# Fitting a minibinder to ribosomal protein uL18

How does a small helical protein hold on to a surface crowded with arginines? Their long, charged side chains are comfortable in water, and a binder must compensate for whatever water it displaces. Our target, large ribosomal subunit protein uL18 from Streptomyces coelicolor, poses this problem at a site made mostly of loops and helices.

Target sequence: MAYGQKILKGDAYKRAAIKRRHIRIRKNLSGTAERPRLVVTRSNRHIVAQVIDDIKGHTLASASTLDTSIRGGEADKSAQAKQVGALVAERAKAAGVEAVVFDRGGNQYAGRIAALADAAREAGLKF

Starting minibinder: SELEIVKKYYKKYSDKSNNVEDLLDDLQDLLEEGIESEEILEKIKILKRRKNILDPIVDRLASAYYSLKDWYERQ

Folding the sequences together gives this model.
């Protein structure tokens, strides 16, 4: 509580704002088998992309910077986000998915979120 | 063309936002590891302000770019 409370206060406020935005967006977004939801989650060190059929509650494809093909590489974080985007798009297409509804988790379409999404589009995923 | 102009500015501001985000995350990792100084805290503060300015610009440019690209592809 006492250690880093000033920093945690600012950080907690930002996290709460992101959480509120994320909850609101999910009310308006629903992924189906034909057009699943591409959801992106990021932290300081990692980014995760998932393609989810919200009706059945199944993940159809996923990729992250924790994958061995990406983890430990020398690419910067933006380049790793592009690798994750390309990989999740390849895996989604292998699962028969051509189009998704993009869920940026309450984040702006910028930074690593945009890098991931642009690479997924370049790999042929439509959204 | 309008598409080429919007694409140029989208890439320009996207690159700026990526650089700010990477540096900010690196500095925040240092804080989580217990490495703290007034200089690090001040730089984080400055970078957060810059990211807050850049990200809405990139978001709007991305929206404009993909909308325009889709329009041209339907013609």
């Amino acid at each position: 509580m006492a250690y880093g409370q000033k920093i945690l206060k600012g950080d907690a406020y930002k996290r709460a704002a992101i959480k509120r935005r994320h909850i609101r967006i999910r009310k308006n977004l629903s992924g189906t088998a034909e057009r699943p939801r591409l959801v992106v989650t990021r932290s300081n060190r990692h980014i995760v992309a998932q393609v989810i059929d919200d009706i059945k509650g199944h993940t159809l494809a996923s990729a992250s910077t924790l994958d061995t093909s990406i983890r430990g590489g020398e690419a910067d974080k933006s380049a790793q986000a592009k690798q994750v985007g390309a990989l999740v798009a390849e895996r989604a297409k292998a699962a028969g998915v051509e189009a998704v509804v993009f869920d940026r988790g309450g984040n702006q379409y910028a930074g690593r979120i945009a890098a991931l999404a642009d690479a997924a589009r370049e790999a042929g995923l439509k959204f | 063309s309008e598409l080429e102009i919007v694409k140029k500015y989208y890439k320009k501001y996207s690159d700026k936002s990526n650089n700010v985000e990477d540096l900010l995350d690196d500095l925040q990792d240092l804080l989580e590891e217990g490495i703290e100084s007034e200089e690090i805290l001040e730089k984080i503060k400055i970078l957060k302000r810059r990211k807050n300015i850049l990200d809405p610009i990139v978001d709007r440019l991305a929206s404009a770019y993909y909308s325009l690209k889709d329009w041209y592809e339907r013609q």

All structures and binding effects here are computed, and would take experiments to confirm. Each mutant is compared with the parent sequence, meaning the best design so far, and every substitution is in the binder.

## N18→S, D29→Y and V58→Y

Problem: On binder helix 1, N18 hydrogen-bonds to target S78, while D29 hydrogen-bonds to target N44 and forms salt bridges with R45 and K77. On helix 2, V58 rests against target A110. Are N18→S, D29→Y and V58→Y favourable together?

Solution: No, they are predicted to be strongly unfavourable. No reliable bound arrangement emerges, so new contacts are unknown. Lost charge or added bulk could be responsible.

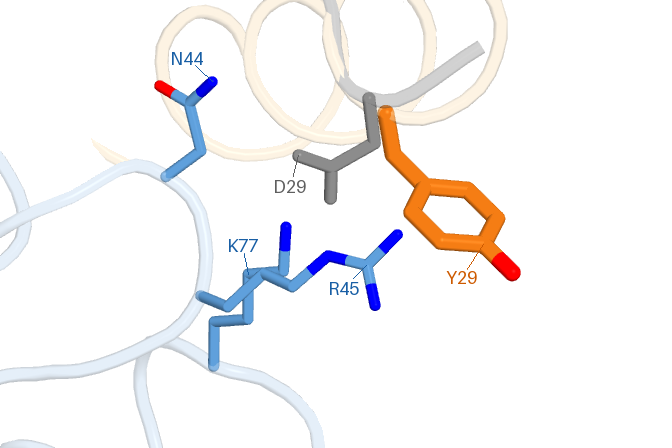
D29→Y on the parent's pose near target N44, R45 and K77, with the old side chain gray, the new orange and target residues blue. Dashes in these pictures mark polar contacts in a single prediction; the text follows the consensus of the predictions, so the two can differ.

## Y10→Q, N18→E and D29→S

Problem: Y10, on binder helix 1, hydrogen-bonds to target D118. Does Y10→Q strengthen, weaken or preserve binding when joined by N18→E beside target S78 and D29→S beside target R45?

Solution: It weakens greatly, by this estimate, leaving the binder's placement uncertain. Serine cannot keep the salt bridges of D29, though any of the three substitutions may contribute.

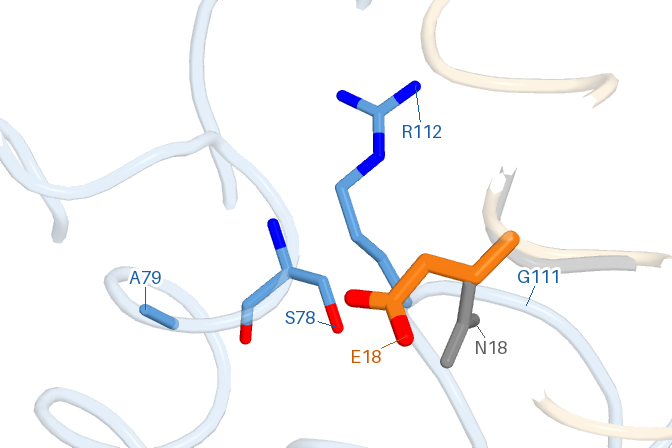
N18→E on the parent's pose, near target S78, G111 and R112.

## Y10→L, D55→S and V58→I

Problem: Binder Y10 meets target D118, D55 lies against target Q108 and A110, and V58 also touches A110. Do Y10→L, D55→S and V58→I improve, impair or maintain binding?

Solution: They are expected to impair it severely, and no dependable complex results. Leucine cannot make the tyrosine's hydrogen bond, and the other two may disturb the fit against the loop.

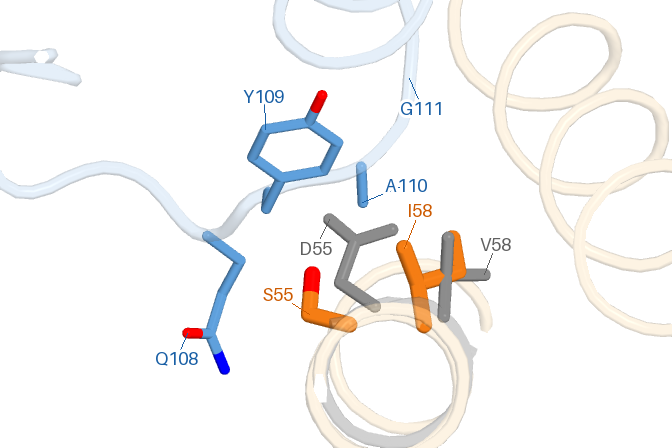
D55→S and V58→I on the parent's pose, beside target Q108 to G111.

## K16→I and D59→M

Problem: Binder K16 has no lasting target contact, whereas D59, on helix 2, pairs with target R104 and hydrogen-bonds to the Y109 backbone. Are K16→I and D59→M favourable?

Solution: No, predicted binding is far worse, with no trustworthy geometry. Losing the salt bridge is the natural suspect, although D59→M is not tested alone.

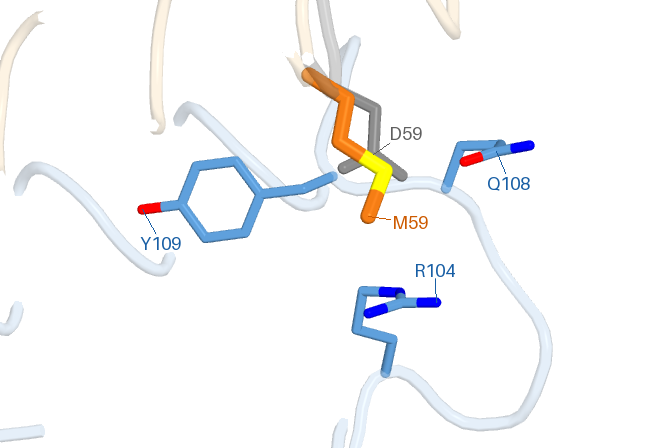
D59→M with target R104, Q108 and Y109.

## L31→Y and E36→R

Problem: Neither L31 on binder helix 1 nor E36 in the following loop steadily touches the target. Do L31→Y and E36→R strengthen, weaken or preserve binding?

Solution: They strengthen it, by this estimate, and the mutant becomes the parent sequence. Neither new residue makes a steady contact, and binder E32 loses its hydrogen bond to target N44, so the contacts do not explain the gain.

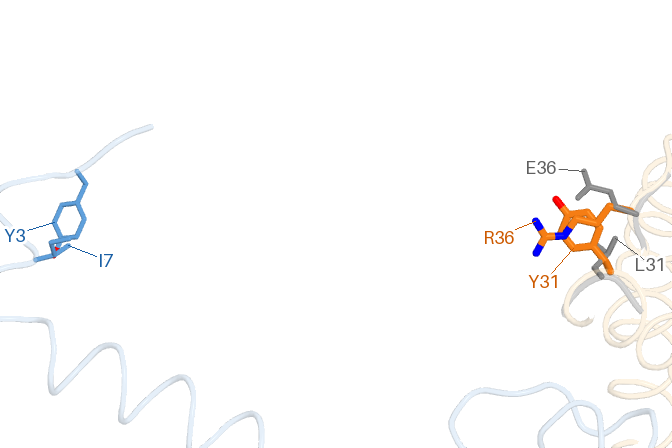
L31→Y and E36→R with target Y3 and I7.

## Y10→R, D25→Y and Y66→E

Problem: Binder Y10 and Y66 both hydrogen-bond to target D118, while D25 bridges target R42 and R112. What do Y10→R, D25→Y and Y66→E do to binding?

Solution: They are predicted to impair it badly, and the binder finds no convincing position. Plausibly, it suffers from losing two salt bridges and bringing an acid near target D118.

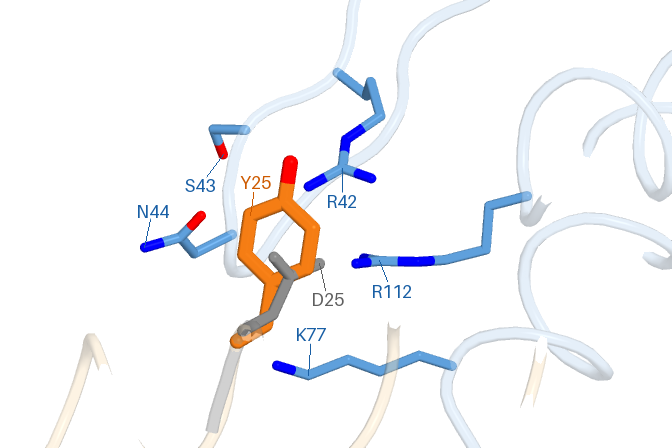
D25→Y on the parent's pose, among target R42, N44, K77 and R112.

## A62→D

Problem: A62, on binder helix 2, sits against target Y109. Is A62→D a favourable substitution?

Solution: No, it is computed to be very unfavourable, with no reliable complex. A methyl group suits close packing against tyrosine, whereas a carboxylate would probably have to shed water without gaining a charged partner.

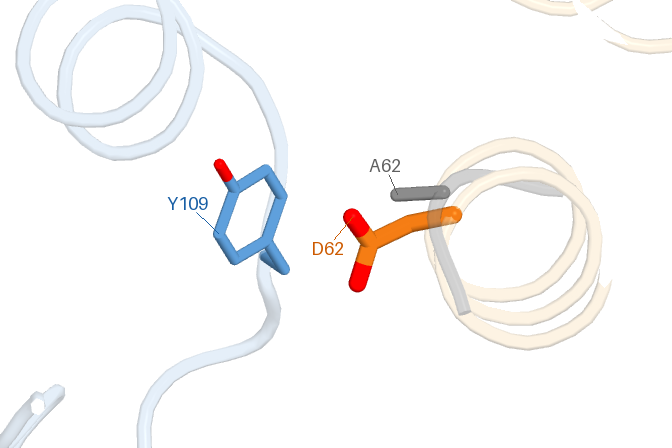
A62→D on the parent's pose, beside target Y109.

## E33→D, D55→E and P56→K

Problem: Binder E33 pairs with target R45, D55 touches target Q108 and A110, and P56 grazes Q108. Do E33→D, D55→E and P56→K strengthen, weaken or preserve binding?

Solution: They weaken it, by this estimate, though less drastically than earlier losses. E55 and K56 keep much the same contacts, but D33 hardly reaches target R45, and binder K51 now lies near the like-charged target R42. The shorter acid's lost salt bridge is a plausible cause.

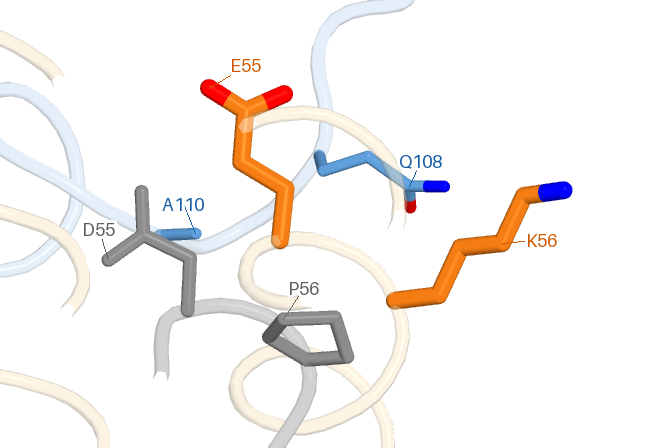
D55→E and P56→K with target Q108 and A110.

## E21→R

Problem: E21, on binder helix 1, forms salt bridges with target R42 and R112 and hydrogen-bonds to the R112 backbone. Does E21→R improve, impair or maintain binding?

Solution: It is expected to impair binding severely, and no clear docking remains. The reversal probably puts a positive charge between two others, turning attraction into repulsion.

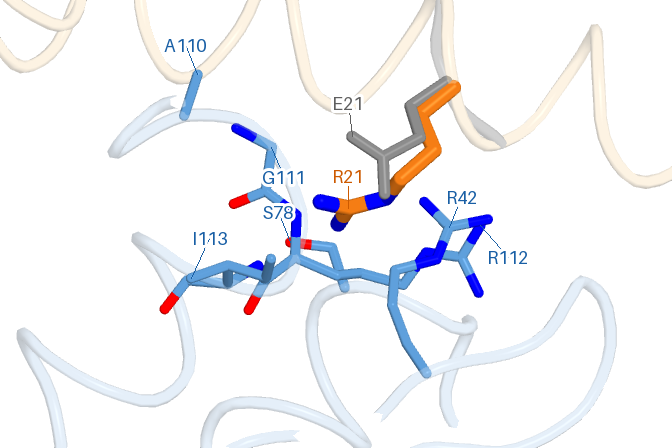
E21→R on the parent's pose, near target R42, G111 and R112.

## D29→W, E33→W and A62→M

Problem: Binder D29 and E33 share target R45 as a salt-bridge partner, and A62 touches target Y109. Are D29→W, E33→W and A62→M favourable?

Solution: No, the prediction is far worse and the interface unresolved. Large hydrophobic side chains apparently cannot stand in for the two acids, or methionine may crowd the target tyrosine.

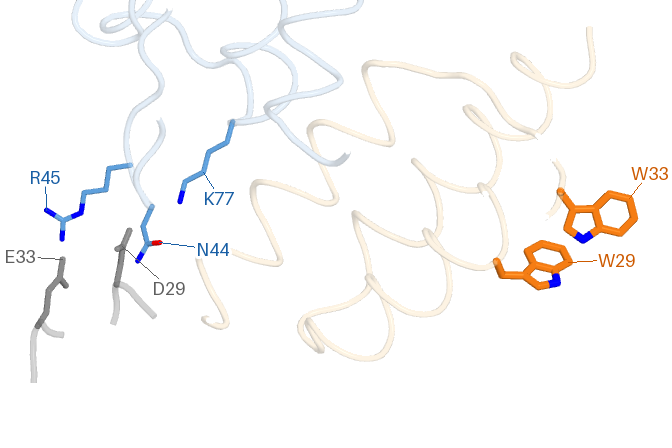
D29→W and E33→W on the parent's pose, near target N44, R45 and K77.

## E21→D

Problem: Binder E21 reaches both target R42 and R112. Does E21→D, the same charge on a chain one carbon shorter, strengthen, weaken or preserve binding?

Solution: It weakens binding greatly, by this estimate. D21 keeps the R42 salt bridge and the backbone hydrogen bond, but loses the R112 salt bridge. Binder D22 also loses its bridge to R112, and N18 its hydrogen bond to target S78. New backbone hydrogen bonds, from binder S17 to target G111 and binder D22 to target S78, apparently fail to compensate. Reach seems to matter here as well as charge.

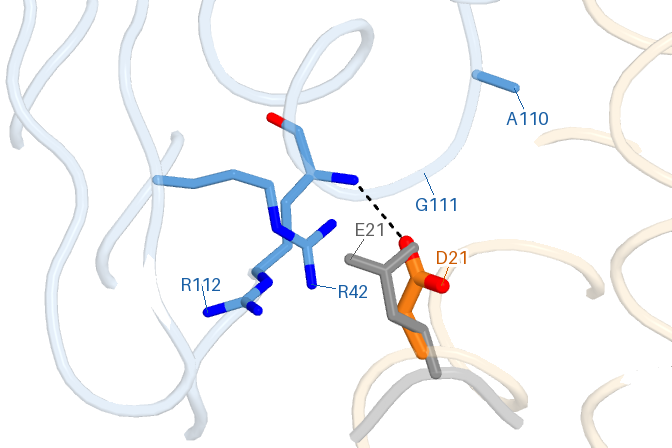
E21→D with target R42, A110, G111 and R112.

## V58→F and Y66→L

Problem: Binder V58 touches target A110, while Y66 lies against target Y109 and R121 and hydrogen-bonds to D118. Do V58→F and Y66→L improve, impair or maintain binding?

Solution: They are predicted to impair it heavily, leaving no credible bound model. Leucine lacks both ring and hydroxyl, and phenylalanine may be too large for the valine's place.

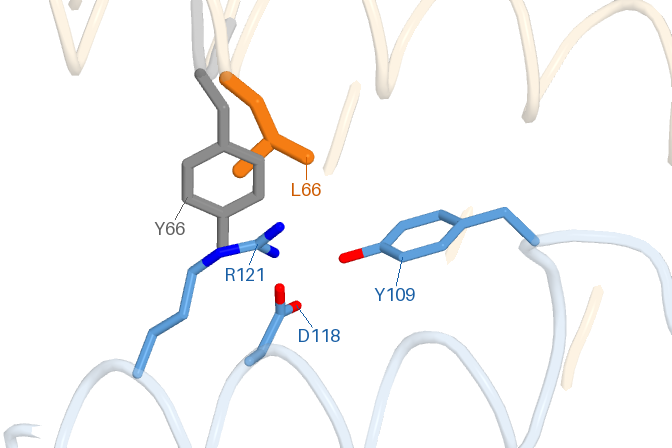
Y66→L with target Y109, D118 and R121.

## D29→R, E33→Q and Y66→D

Problem: Binder D29 and E33 pair with target R45, and Y66 bonds to target D118. Is the combination of D29→R, E33→Q and Y66→D favourable?

Solution: No, it is modelled as much worse, with no settled placement. It could create repulsion twice, with arginine facing target R45 and aspartate facing target D118.

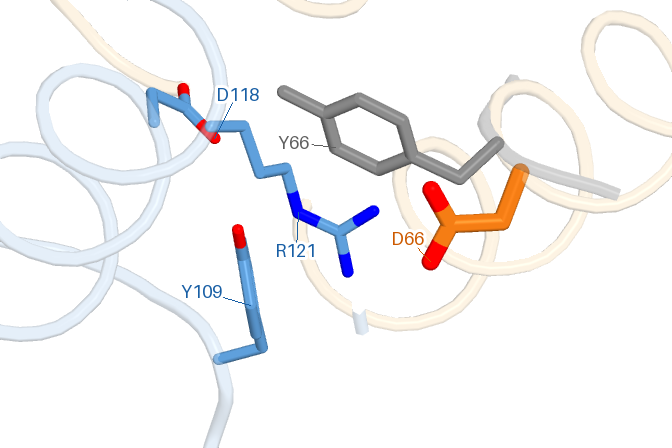
Y66→D on the parent's pose, near target Y109, D118 and R121.

## S17→L

Problem: S17, on binder helix 1, only brushes target A110 and G111. Does S17→L strengthen, weaken or preserve binding?

Solution: It weakens binding sharply, by this estimate. Leucine does press against both residues, but packing is lost between binder N18 and target G111, binder E21 and target R112, and binder D55 and target Q108. The larger side chain may act as a wedge, gaining contact at its neighbours' expense.

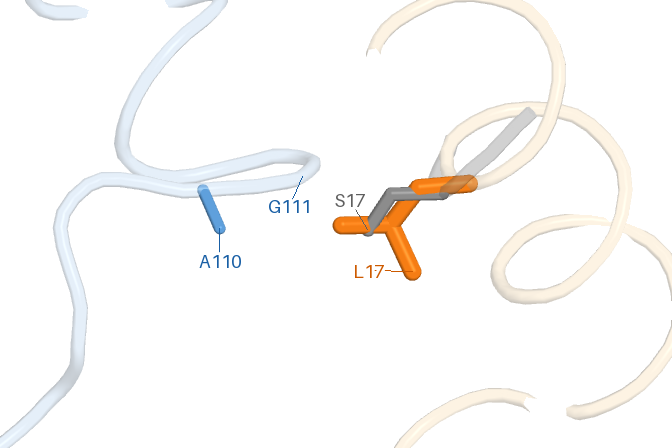
S17→L with target A110 and G111.

## S17→A, D29→I and Y31→L

Problem: Binder S17 skims target A110 and G111, D29 engages target N44 and R45, and Y31 has no steady partner. How do S17→A, D29→I and Y31→L affect binding?

Solution: They are expected to impair it greatly, and new contacts cannot be assigned. Isoleucine can make neither polar interaction of D29, and restoring L31 may undo some of the earlier gain.

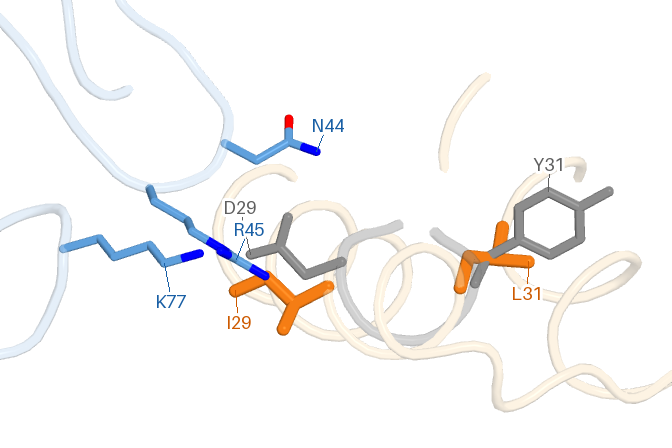
D29→I and Y31→L on the parent's pose, with target N44, R45 and K77.

## L30→Y, D59→N and A62→H

Problem: Binder L30 makes no lasting target contact, D59 pairs with target R104, and A62 meets target Y109. Are L30→Y, D59→N and A62→H favourable?

Solution: No, predicted binding falls steeply, without a dependable structure. Asparagine keeps the shape of aspartate but drops its charge, and histidine may not fit where alanine does.

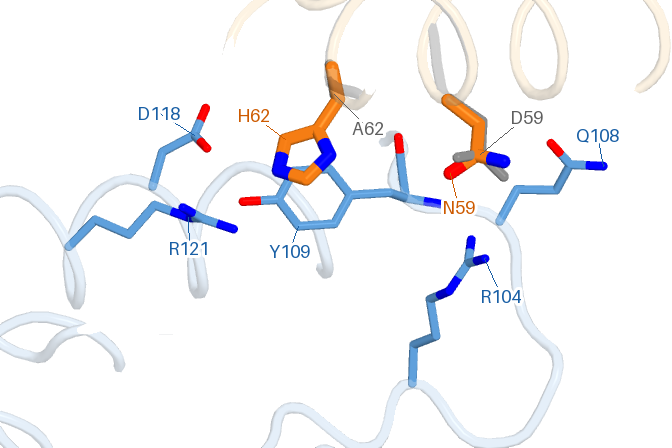
D59→N and A62→H on the parent's pose, near target R104, Q108 and Y109.

## S17→N, L47→I and A62→S

Problem: Binder S17 lightly touches target A110 and G111, L47 on helix 2 has no steady target contact, and A62 rests on target Y109. Do S17→N, L47→I and A62→S strengthen, weaken or preserve binding?

Solution: They weaken it greatly, by this estimate, and the docking is uncertain. Bulk at 17 and polarity at 62 would both echo the single substitutions, but their effects cannot be separated here.

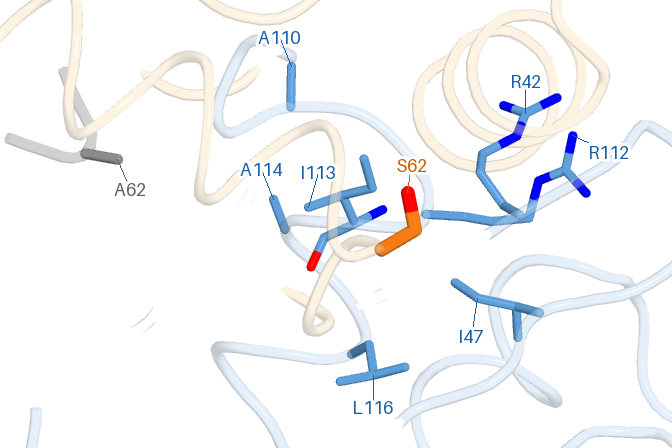
A62→S on the parent's pose, with target residues including A110, R112 and A114.

## Q28→K

Problem: Q28, on binder helix 1, makes only glancing contact with target N44. Does Q28→K improve, impair or maintain binding?

Solution: It is predicted to improve binding, and joins Y31 and R36 in the parent sequence. K28 still only grazes N44, but binder E32 regains its hydrogen bond to that residue, while binder K51 sits near target R42, a like charge. Lysine might orient E32, one helical turn away, though that is an inference.

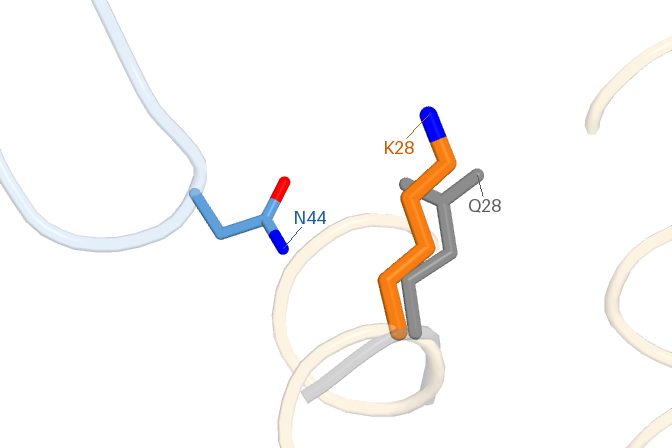
Q28→K beside target N44.

## S17→A, N18→L and L23→E

Problem: Binder S17 brushes target A110 and G111, N18 touches G111 and hydrogen-bonds to target S78, and L23 has no steady target contact. Are S17→A, N18→L and L23→E favourable?

Solution: Yes, they are predicted to be favourable, and all are kept. L18 gives up the hydrogen bond but nestles against target S78, G111 and R112. A17 just grazes G111, E23 has no steady partner, and binder D22 is no longer close to the like-charged target D76. Broader packing and less repulsion may explain the gain, but no single substitution can be credited.

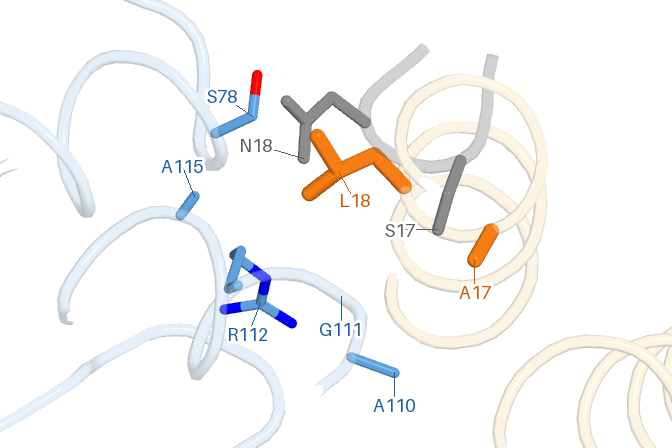
N18→L and S17→A with target S78, A110, G111, R112 and A115.

## What this target wants

That last mutant is the best overall. It carries S17→A, N18→L, L23→E, Q28→K, L31→Y and E36→R, has a confidently modelled interface, and is predicted to bind far better than the starting design.

Final sequence: SELEIVKKYYKKYSDKALNVEDELDDLKDLYEEGIRSEEILEKIKILKRRKNILDPIVDRLASAYYSLKDWYERQ

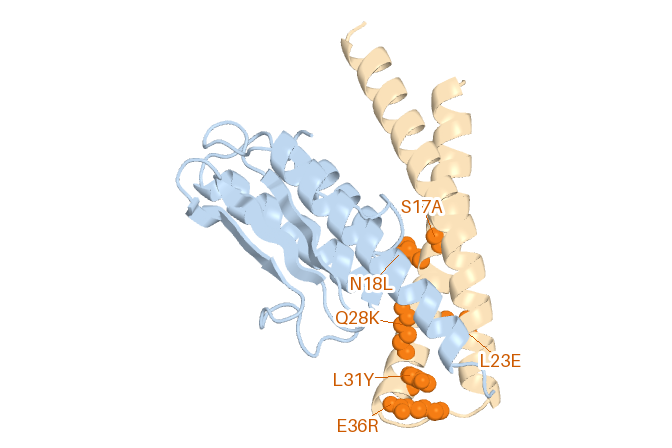
The final complex, with the target pale blue, the binder pale orange and side chains that differ from the start as orange spheres.

The predictions favour an acidic face on binder helix 1. E21, D22 and D25 gather around target R42 and R112, D26 pairs with target K77, and D29 and E33 hold target R45. Position 21 appears to need glutamate's length as well as its charge. Every mutant replacing D29 fares much worse, though always alongside other substitutions.

On helix 2, they favour an acid at 59 for target R104, a small nonpolar residue at 62 against target Y109, and the existing D55 and V58 beside target A110. Binder tyrosines 10 and 66 both offer hydrogen bonds to target D118. Of these positions, only 62 is tested alone.

The predictions argue against removing, shortening or reversing the salt-bridging acids, adding bulk at 17, or putting charge at 62. The gains come from around that preserved network: lysine at 28, leucine at 18 together with A17 and E23, and the Y31 and R36 pair, whose benefit the contacts leave unexplained.